# An antibody Fv against a bacterial anti-sigma factor antagonist

The target is a bacterial anti-sigma factor antagonist, possibly a single domain of it: MLEINIKGNSDFSMCRPSGEIDAYTVDEFRDALSSLATVSKLLIDLSDVPFMDSAGLGALIGSIRKAGENNGQIVVSCERESLLGLLKTTGFDQIVTVTESVNDALDVLGESQDR

The starting design is an antibody Fv: VH: QVQLPESGPRLVKPSETLSLTCSVSGESISSALFRGTWIRQHPGKGLEWIGNINYSGRADYSPSLKTRLTISIDTSKNQFYLRLNSATAADTAVYYCARIPRFQFKNLKNQRVGEVWGQGTTVTVSS VL: DIVMTQSPLSLPVTPGEPASISCRSSQSILNIFGYSFLDWYLQKPGQSPQLLIYLASIRASGVPDRFSGSGSGTYFTLKISRVEAEDVGVYYCMQSGPDGNTFGQGTKVEIK

Co-folded model of the target and the binder:
């Protein structure tokens, strides 16, 4: 089961999935990211994602390409070592900023939650 | 403007540890965009990548040096460091530190601008 | 263990004429996202290296448009459309990847 919390506006939004992202849940994740394609600044917070496979990674890449078309900025935050390892070994962190906390991601975006 | 002077002993005895400091001024290395790099150049030779470190202290090492190599960071001092254990004459080189900005996705064509290098410091490993 | 091989290693040039340097990787550096993280650097005599090209083809800020990069996967080229005297030095390609980075051995460009 995947739950997705989205908050913010067209200038800055935070997207926080909770649960595993795999072939069975990825459509929900992709739909949520698609709804955010025109947001100027997007923070994807993976702190409640215990596992992600290639389907989940594909959804993230699709969101990054879409953001590029709209001149959007995306930062991914991730605290879990296994997921950080996945993002590193696939080279994902060469194409998008991955931070180890939400506060670090907010700093990169020049935002705060109270904006 | 950003500057990255290298510092440390210029003469190191064989079997001892080669230790260098990169002192960063003009920007904070506690930013998640920060990635610091060590590179060396042997006399009359080309550039050799040593390793990288990010703001949170995660490092990548050259496979040829990995067993002797530690790269570390102290964001409170705005410094990152090179330690190379069991030095030999083959470690004699000019050592550079560099700052590579973290990749930001806005337009890939403009993401990696403003890479900055130190002036380099010569380290000689000799008796 | 990616080895980067440059050709030629020495390139005497006449100012005003074109120059071309190649860089070949021992394995493809095209990642699953469609990028080749291949950079070109110039080290002028007595100076630290400076970035010229990144992502195989994008000029760094302040780099003249006479410099251009191309290629993907295993074979990459740096071209200088009209060499100027200030372009002398040693040119290096470098790949960046999740398993580390490697430089080519360098191409010394000098006025003949």
């Amino acid at each position: 089961m995947l739950e997705i919390n989205i908050k913010g506006n067209s200038d800055f939004s935070m997207c926080r999935p909770s649960g595993e992202i795999d072939a069975y849940t990825v459509d929900e994740f992709r739909d949520a990211l698609s709804s955010l394609a025109t947001v100027s600044k997007l923070l994807i917070d993976l702190s409640d994602v215990p596992f992600m496979d290639s389907a989940g990674l594909g959804a993230l890449i699709g969101s990054i390409r879409k953001a590029g078309e709209n001149n959007g900025q995306i930062v991914v935050s991730c605290e879990r070592e296994s997921l950080l390892g996945l993002l590193k070994t696939t080279g994902f962190d060469q194409i998008v900023t991955v931070t180890e906390s939400v506060n670090d991601a907010l700093d990169v975006l020049g935002e705060s939650q109270d904006r | 403007q950003v500057q990255l002077p290298e510092s440390g002993p210029r003469l190191v005895k064989p079997s001892e540890t080669l230790s260098l400091t990169c002192s960063v001024s003009g920007e904070s290395i506690s930013s998640a965009l920060f990635r610091g790099t060590w590179i060396r150049q042997h006399p009359g030779k080309g550039l050799e990548w040593i390793g990288n470190i990010n703001y949170s202290g995660r490092a990548d090492y050259s496979p040829s040096l990995k067993t002797r190599l530690t790269i570390s960071i102290d964001t409170s001092k705005n410094q990152f460091y090179l330690r190379l254990n069991s030095a030999t004459a083959a470690d004699t080189a000019v050592y550079y530190c560099a700052r590579i900005p973290r990749f930001q996705f806005k337009n890939l064509k403009n993401q990696r601008v403003g890479e900055v290098w130190g002036q380099g410091t010569t380290v000689t490993v000799s008796s | 263990d990616i080895v980067m091989t440059q050709s030629p290693l020495s390139l005497p040039v006449t100012p005003g004429e074109p120059a071309s340097i190649s860089c070949r990787s021992s394995q493809s550096i095209l990642n699953i996202f469609g990028y080749s993280f291949l950079d070109w650097y110039l080290q002028k005599p007595g100076q630290s290296p400076q970035l010229l090209i990144y992502l195989a083809s994008i000029r760094a800020s302040g780099v003249p448009d006479r410099f251009s990069g191309s290629g993907s996967g295993t074979y990459f080229t740096l071209k200088i459309s009209r060499v100027e005297a200030e372009d002398v030095g040693v040119y290096y390609c470098m790949q960046s990847g999740p398993d580390g980075n490697t430089f080519g051995q360098g191409t010394k460009v000098e006025i003949k």

Binder residues carry HC or LC for the heavy or light chain, and unprefixed residues belong to the target. Numbering runs sequentially along each chain. Every structure and outcome here is computed, and none comes from an assay.

The site has a hydrophobic patch of Ile61, Ile64, Phe92 and Ile95, initially covered by aromatic residues of CDR-L1 and CDR-H3. Alongside it, CDR-H2 faces the charged Glu81, Lys88, Glu100 and Asp104, CDR-H1 rests on Thr99 and Val108, and CDR-L3 meets Thr89 and Gln94.

## Around Ile95

HC Leu33Asn + HC Asn54Leu + LC Tyr35Trp yields a binder predicted to grip the target far less firmly than the starting design. Originally HC Leu33 packs on Val108, LC Tyr35 lies on Ile95, and HC Asn54 only grazes Glu100. The variant cannot be placed reliably, so its contacts are unknown. Losing a nonpolar contact at Val108 or crowding Ile95 with a larger ring could each be responsible.

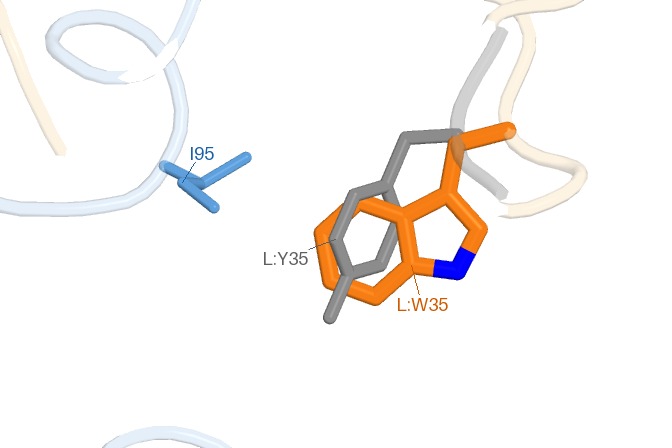
LC Tyr35Trp beside Ile95, with the variant laid onto the earlier pose; the old side chain is gray, the new one orange and the target's residues blue. Throughout, dashed lines are the polar contacts of just the one model drawn; the text follows the consensus of the predictions, so the two can differ.

The HC Phe103Val + LC Asp99Phe variant shows better predicted binding. HC Val103 keeps the old ring's contact with Ile95 but gives up Gln94. LC Asp99 has no lasting partner, whereas the phenylalanine packs on Thr89. Nearby, LC Phe37 and LC Pro98 reach Gly91, and HC Leu33 adds Thr97. Trading an idle charge for nonpolar surface plausibly helps, though the substitutions cannot be credited separately. Both enter the working design.

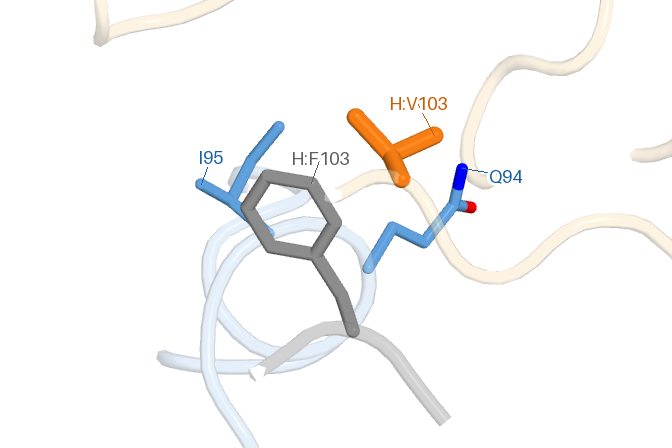
HC Phe103Val near Gln94 and Ile95, with the old binder laid onto the new pose.

Grafting HC Ala32Val + HC Asp60Ala + LC Phe33Val onto the working design greatly loosens its modelled grip. LC Val33 still touches Ile61 and Ile95 and keeps the backbone hydrogen bond to Arg65, but no longer reaches Phe92. HC Ala60 forfeits the salt bridge to Lys88. HC Val32 moves from Thr99 to Asp104 and Val108, while HC Leu33 loses Val108 and HC Tyr55 loses its Glu100 backbone bond and its packing on Asp104. The damage may be spread across the interface.

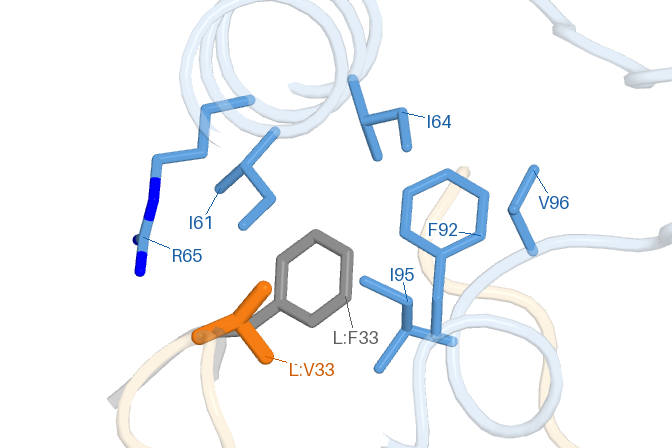
LC Phe33Val with Ile61, Arg65, Phe92 and Ile95.

## The polar margins

For HC Ser56Arg + HC Lys109Arg, the prediction is essentially no effect on binding. The serine's hydrogen bond to Glu100 becomes a salt bridge with some packing. HC position 109, which only brushes Asn71 as lysine, now brings its positive charge near Lys41. The effects may cancel, or both may be small, as is common for charges exposed to water. Neither substitution is kept.

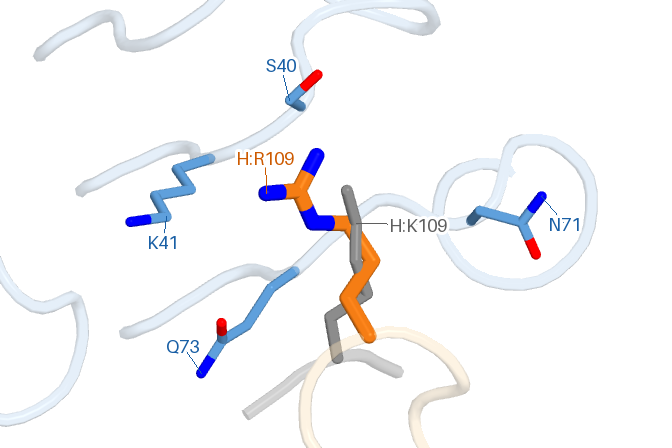
HC Lys109Arg near Lys41, Asn71 and Gln73.

Under HC Arg35Lys + HC Lys109Arg, the computed affinity hardly moves. HC Arg35 makes only glancing contact with Gln94, and the lysine finds no regular partner. HC Arg109 this time rests on Asn71. These charge-preserving swaps seem too peripheral to matter in this pose, and the working design stands.

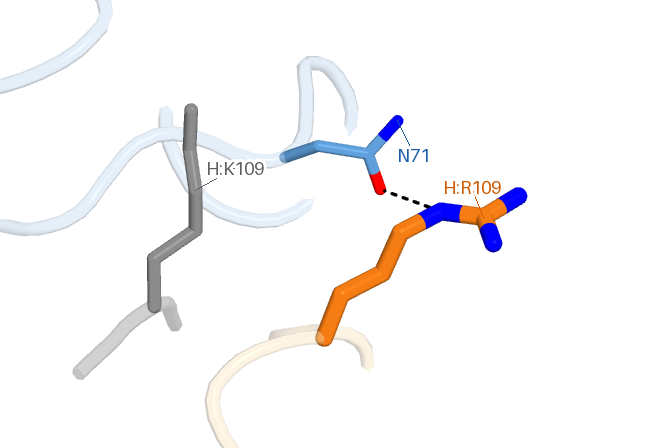
HC Lys109Arg beside Asn71, with the old binder laid onto the new pose.

HC Lys106Gln + HC Lys109Arg gives a binder expected to hold the target about as firmly as the working design. HC Lys106 has no persistent contact here, while the glutamine lies against Gly72 and Gln73 and hydrogen-bonds to the Ile74 backbone. HC Phe105 gains a main-chain bond with Ile95, and HC Arg109 is unengaged. The added contacts bring no evident benefit, and the pair is set aside.

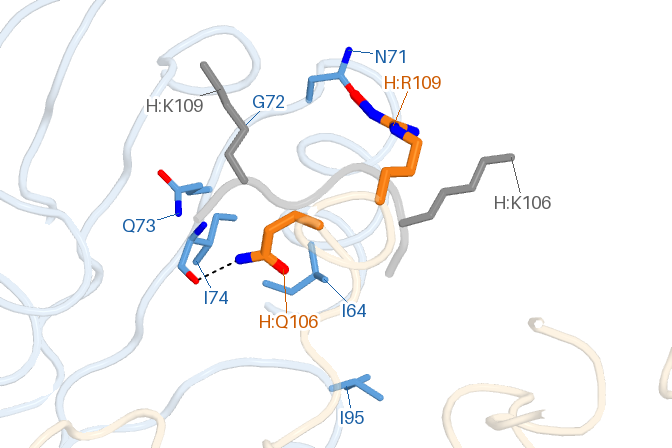
HC Lys106Gln and HC Lys109Arg near Asn71, Gly72, Gln73 and Ile74, with the old binder laid onto the new pose.

## The Ile61 patch and the Glu100 flank

The HC Phe105Ser + LC Phe33Gly variant shows much poorer predicted binding. In the working design HC Phe105 covers Ile64 and Ile95, and LC Phe33 covers Ile61, Phe92 and Ile95. No dependable pose emerges without them. Serine and glycine offer almost nothing to bury against this patch, which is the likely explanation, and glycine may also make CDR-L1 floppier.

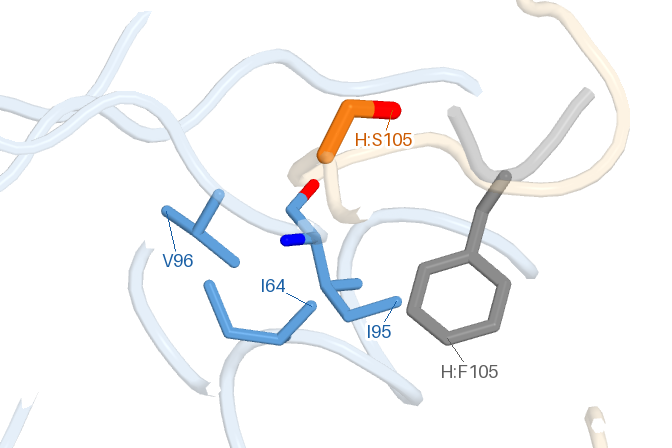
HC Phe105Ser near Ile64 and Ile95, with the variant laid onto the earlier pose.

Adding HC Arg35Glu + HC Ser56Pro + HC Asp60Ser leaves the modelled grip about the same. HC Glu35 loses the faint contact with Gln94, HC Pro56 packs on Glu100 in place of a hydrogen bond, and HC Ser60 holds Lys88 by a hydrogen bond instead of a salt bridge. HC Tyr55 also loses its bonds to Glu100 and Asp104, and HC Leu33 leaves Thr97. These particular polar links therefore look negotiable, but the design is not carried forward.

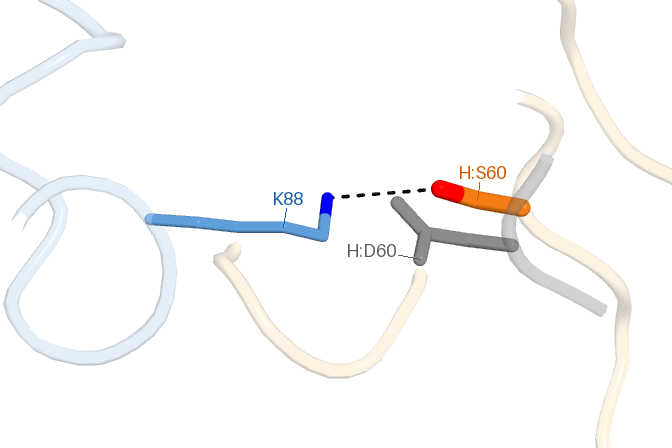
HC Asp60Ser beside Lys88.

With HC Tyr55His + LC Phe33Leu, the predicted call is reduced binding. The histidine keeps the packing and hydrogen bond at Asp104 but misses the Glu100 backbone. The leucine contacts Ile61, Arg65 and Ile95, without Phe92 or the backbone bond to Arg65. HC Ala32 also shifts from Thr99 to Asp104. Since the previous design tolerates losing the Glu100 backbone bond, I suspect the smaller LC side chain, although it is not isolated.

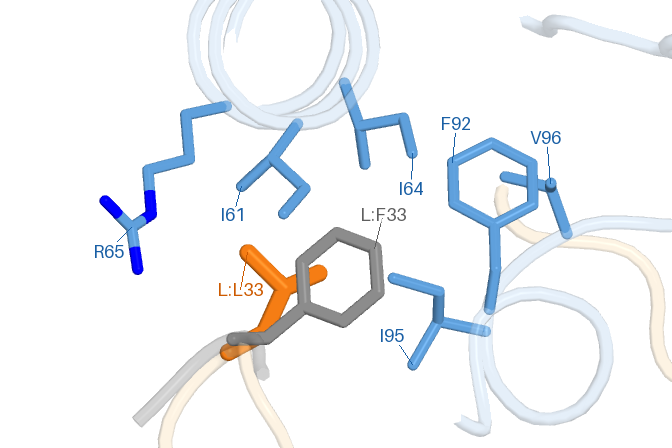
LC Phe33Leu with Ile61, Arg65, Phe92 and Ile95.

Under HC Ala32Pro + HC Gln111Glu + LC Phe33Leu, the computed affinity moves downward. Here the leucine reaches Ile61 and Phe92 but drops Ile95 and the Arg65 bond, suggesting that it cannot span the patch as the ring does. HC Pro32 exchanges Thr99 for Asp104 and Val108, and HC Glu111 loses slight contacts with Gln73 and Thr97. A new bond from LC Asn31 to the Thr90 backbone does not appear to compensate.

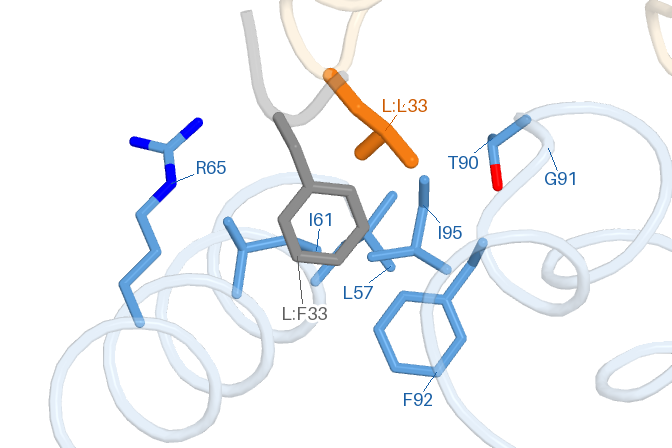
LC Phe33Leu with Ile61, Arg65, Phe92 and Ile95.

## The Ile64 helix and the Asp93 region

HC Phe105Leu + HC Lys106Gln + LC Ser96Arg yields a binder predicted to grip more firmly than the working design. HC Leu105 retains Ile64 and Ile95, adds Ile61 and Arg65, and makes a main-chain bond with Ile95. The previously idle HC position 106 now packs on Ile64. LC Arg96 keeps the serine's backbone bond to Gln94. Elsewhere, HC Arg35 gains a salt bridge to Asp93 and a bond to its backbone, and LC Pro98 bonds through its own backbone to Lys88, while it and LC Phe37 leave Gly91.

HC Lys106Gln and the Ile95 main-chain bond appeared earlier without benefit, so a better fit of leucine against the helix is an attractive explanation, though unproven. All three substitutions join the working design.

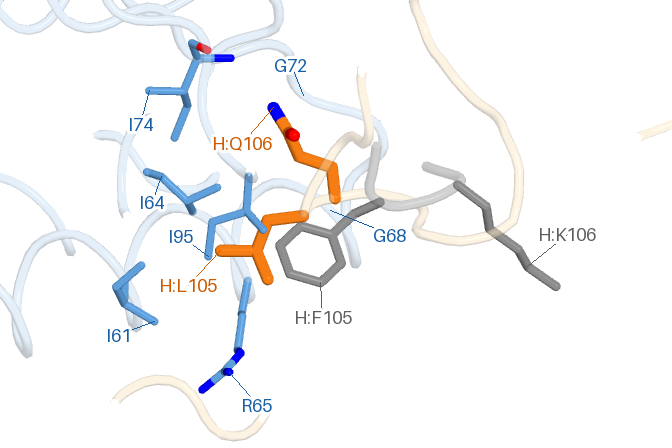
HC Phe105Leu and HC Lys106Gln with Ile61, Ile64, Arg65 and Ile95.

The HC Tyr55Asn + LC Phe33Gln variant shows far weaker predicted binding. LC Phe33 now spans Leu57, Ile61, Thr90, Gly91, Phe92 and Ile95, but the glutamine keeps only the isoleucines and loses the Arg65 bond. HC Asn55 scarcely reaches Asp104, surrendering the tyrosine's bonds there and at Glu100. HC Arg35 releases Asp93 and HC Leu105 leaves Ile61, although HC Gln104 gains a bond to Thr97. A polar amide is probably a poor cover for so hydrophobic a surface.

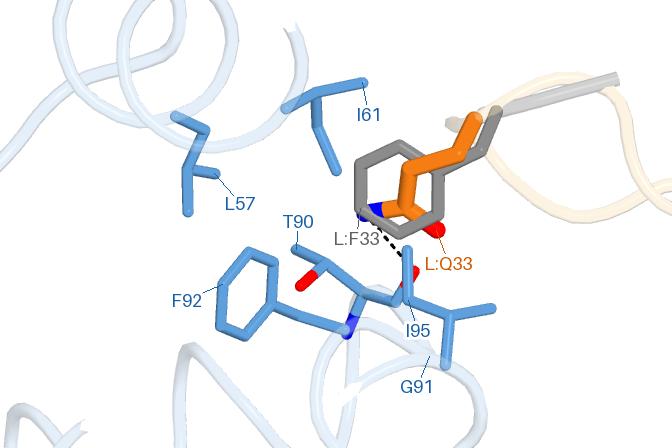
LC Phe33Gln with Leu57, Ile61, Phe92 and Ile95.

Grafting HC Ser31Tyr + LC Gly97Arg onto the working design sharply weakens its modelled hold. The original residues only skim Asp107 and Gln94, respectively, and neither replacement finds a stable contact. LC Pro98 gains packing on Lys88, while HC Arg35 loses both links to Asp93. The contacts do not fully explain so large a drop; the glycine may allow a CDR-L3 conformation that arginine disfavors.

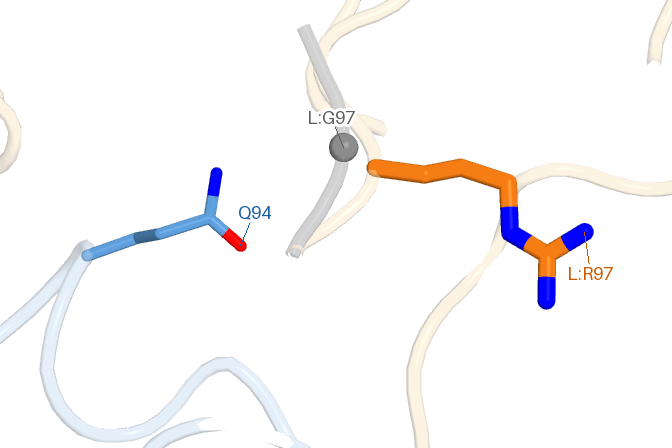
LC Gly97Arg near Gln94.

For HC Ala32Asp + HC Arg58Glu + HC Val103Tyr, the prediction is greatly reduced binding. HC Arg58 bridges Glu81 and Glu100, whereas the glutamate pairs with Lys88 and sits close to the like-charged Asp93. HC Asp32 leaves Thr99 for Thr97 and Val108, and HC Tyr103 is as marginal at Gln94 and Ile95 as the valine. HC Arg102 gains contacts with Gln94 and Ile95, but the HC Arg35 salt bridge, the HC Leu33 contact with Val108 and the HC Tyr55 bond to Glu100 disappear. Adding negative charge against an acidic flank is a likely cause.

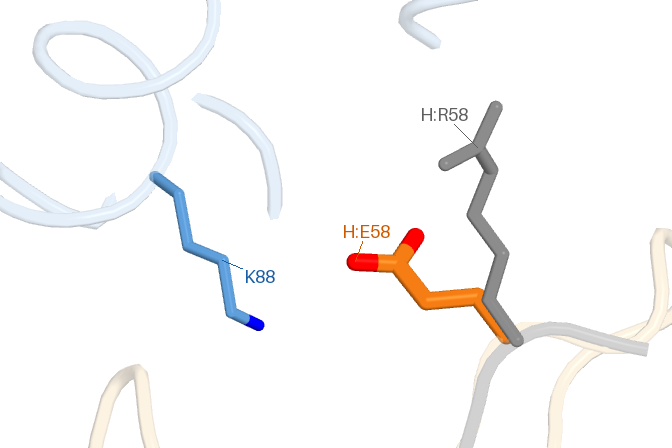
HC Arg58Glu beside Lys88, with the old binder laid onto the new pose.

## What the target wants

The best design carries HC Phe103Val + HC Phe105Leu + HC Lys106Gln + LC Ser96Arg + LC Asp99Phe. It is predicted to bind better than the start, with a confidently modelled interface.

Its sequence is: VH: QVQLPESGPRLVKPSETLSLTCSVSGESISSALFRGTWIRQHPGKGLEWIGNINYSGRADYSPSLKTRLTISIDTSKNQFYLRLNSATAADTAVYYCARIPRVQLQNLKNQRVGEVWGQGTTVTVSS VL: DIVMTQSPLSLPVTPGEPASISCRSSQSILNIFGYSFLDWYLQKPGQSPQLLIYLASIRASGVPDRFSGSGSGTYFTLKISRVEAEDVGVYYCMQRGPFGNTFGQGTKVEIK

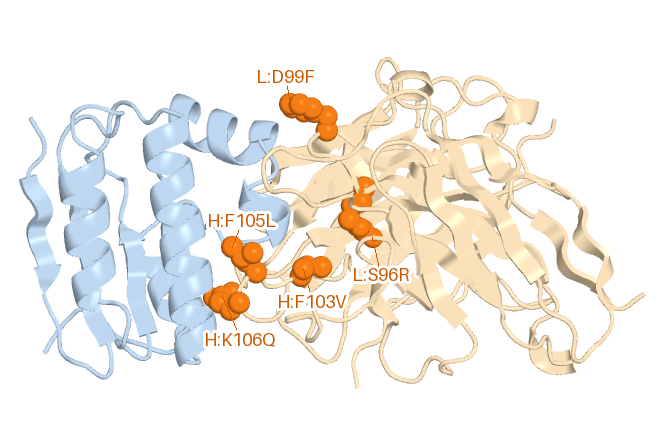
The final complex, with the target pale blue, the binder pale orange and side chains that differ from the start as orange spheres.

The predictions favor thorough hydrophobic coverage of Ile61, Ile64, Phe92 and Ile95. That means phenylalanine at LC 33 and leucine at HC 105, supported by LC Tyr35 and LC Phe37, with nonpolar packing on Thr89 from LC Pro98 and LC Phe99. Every design replacing LC Phe33 fares worse, although each also carries other substitutions.

On the acidic flank, they favor HC Arg58 at Glu81 and Glu100, HC Arg35 at Asp93 and HC Tyr55 at Asp104, with a polar partner for Lys88 at HC 60 and HC Leu33 against Val108. HC 56 and HC 109 tolerate the changes tried, without gain. The models argue against small or polar residues over the hydrophobic patch, extra negative charge facing the acidic flank and, more tentatively, larger side chains at HC 31, HC 32 and LC 97.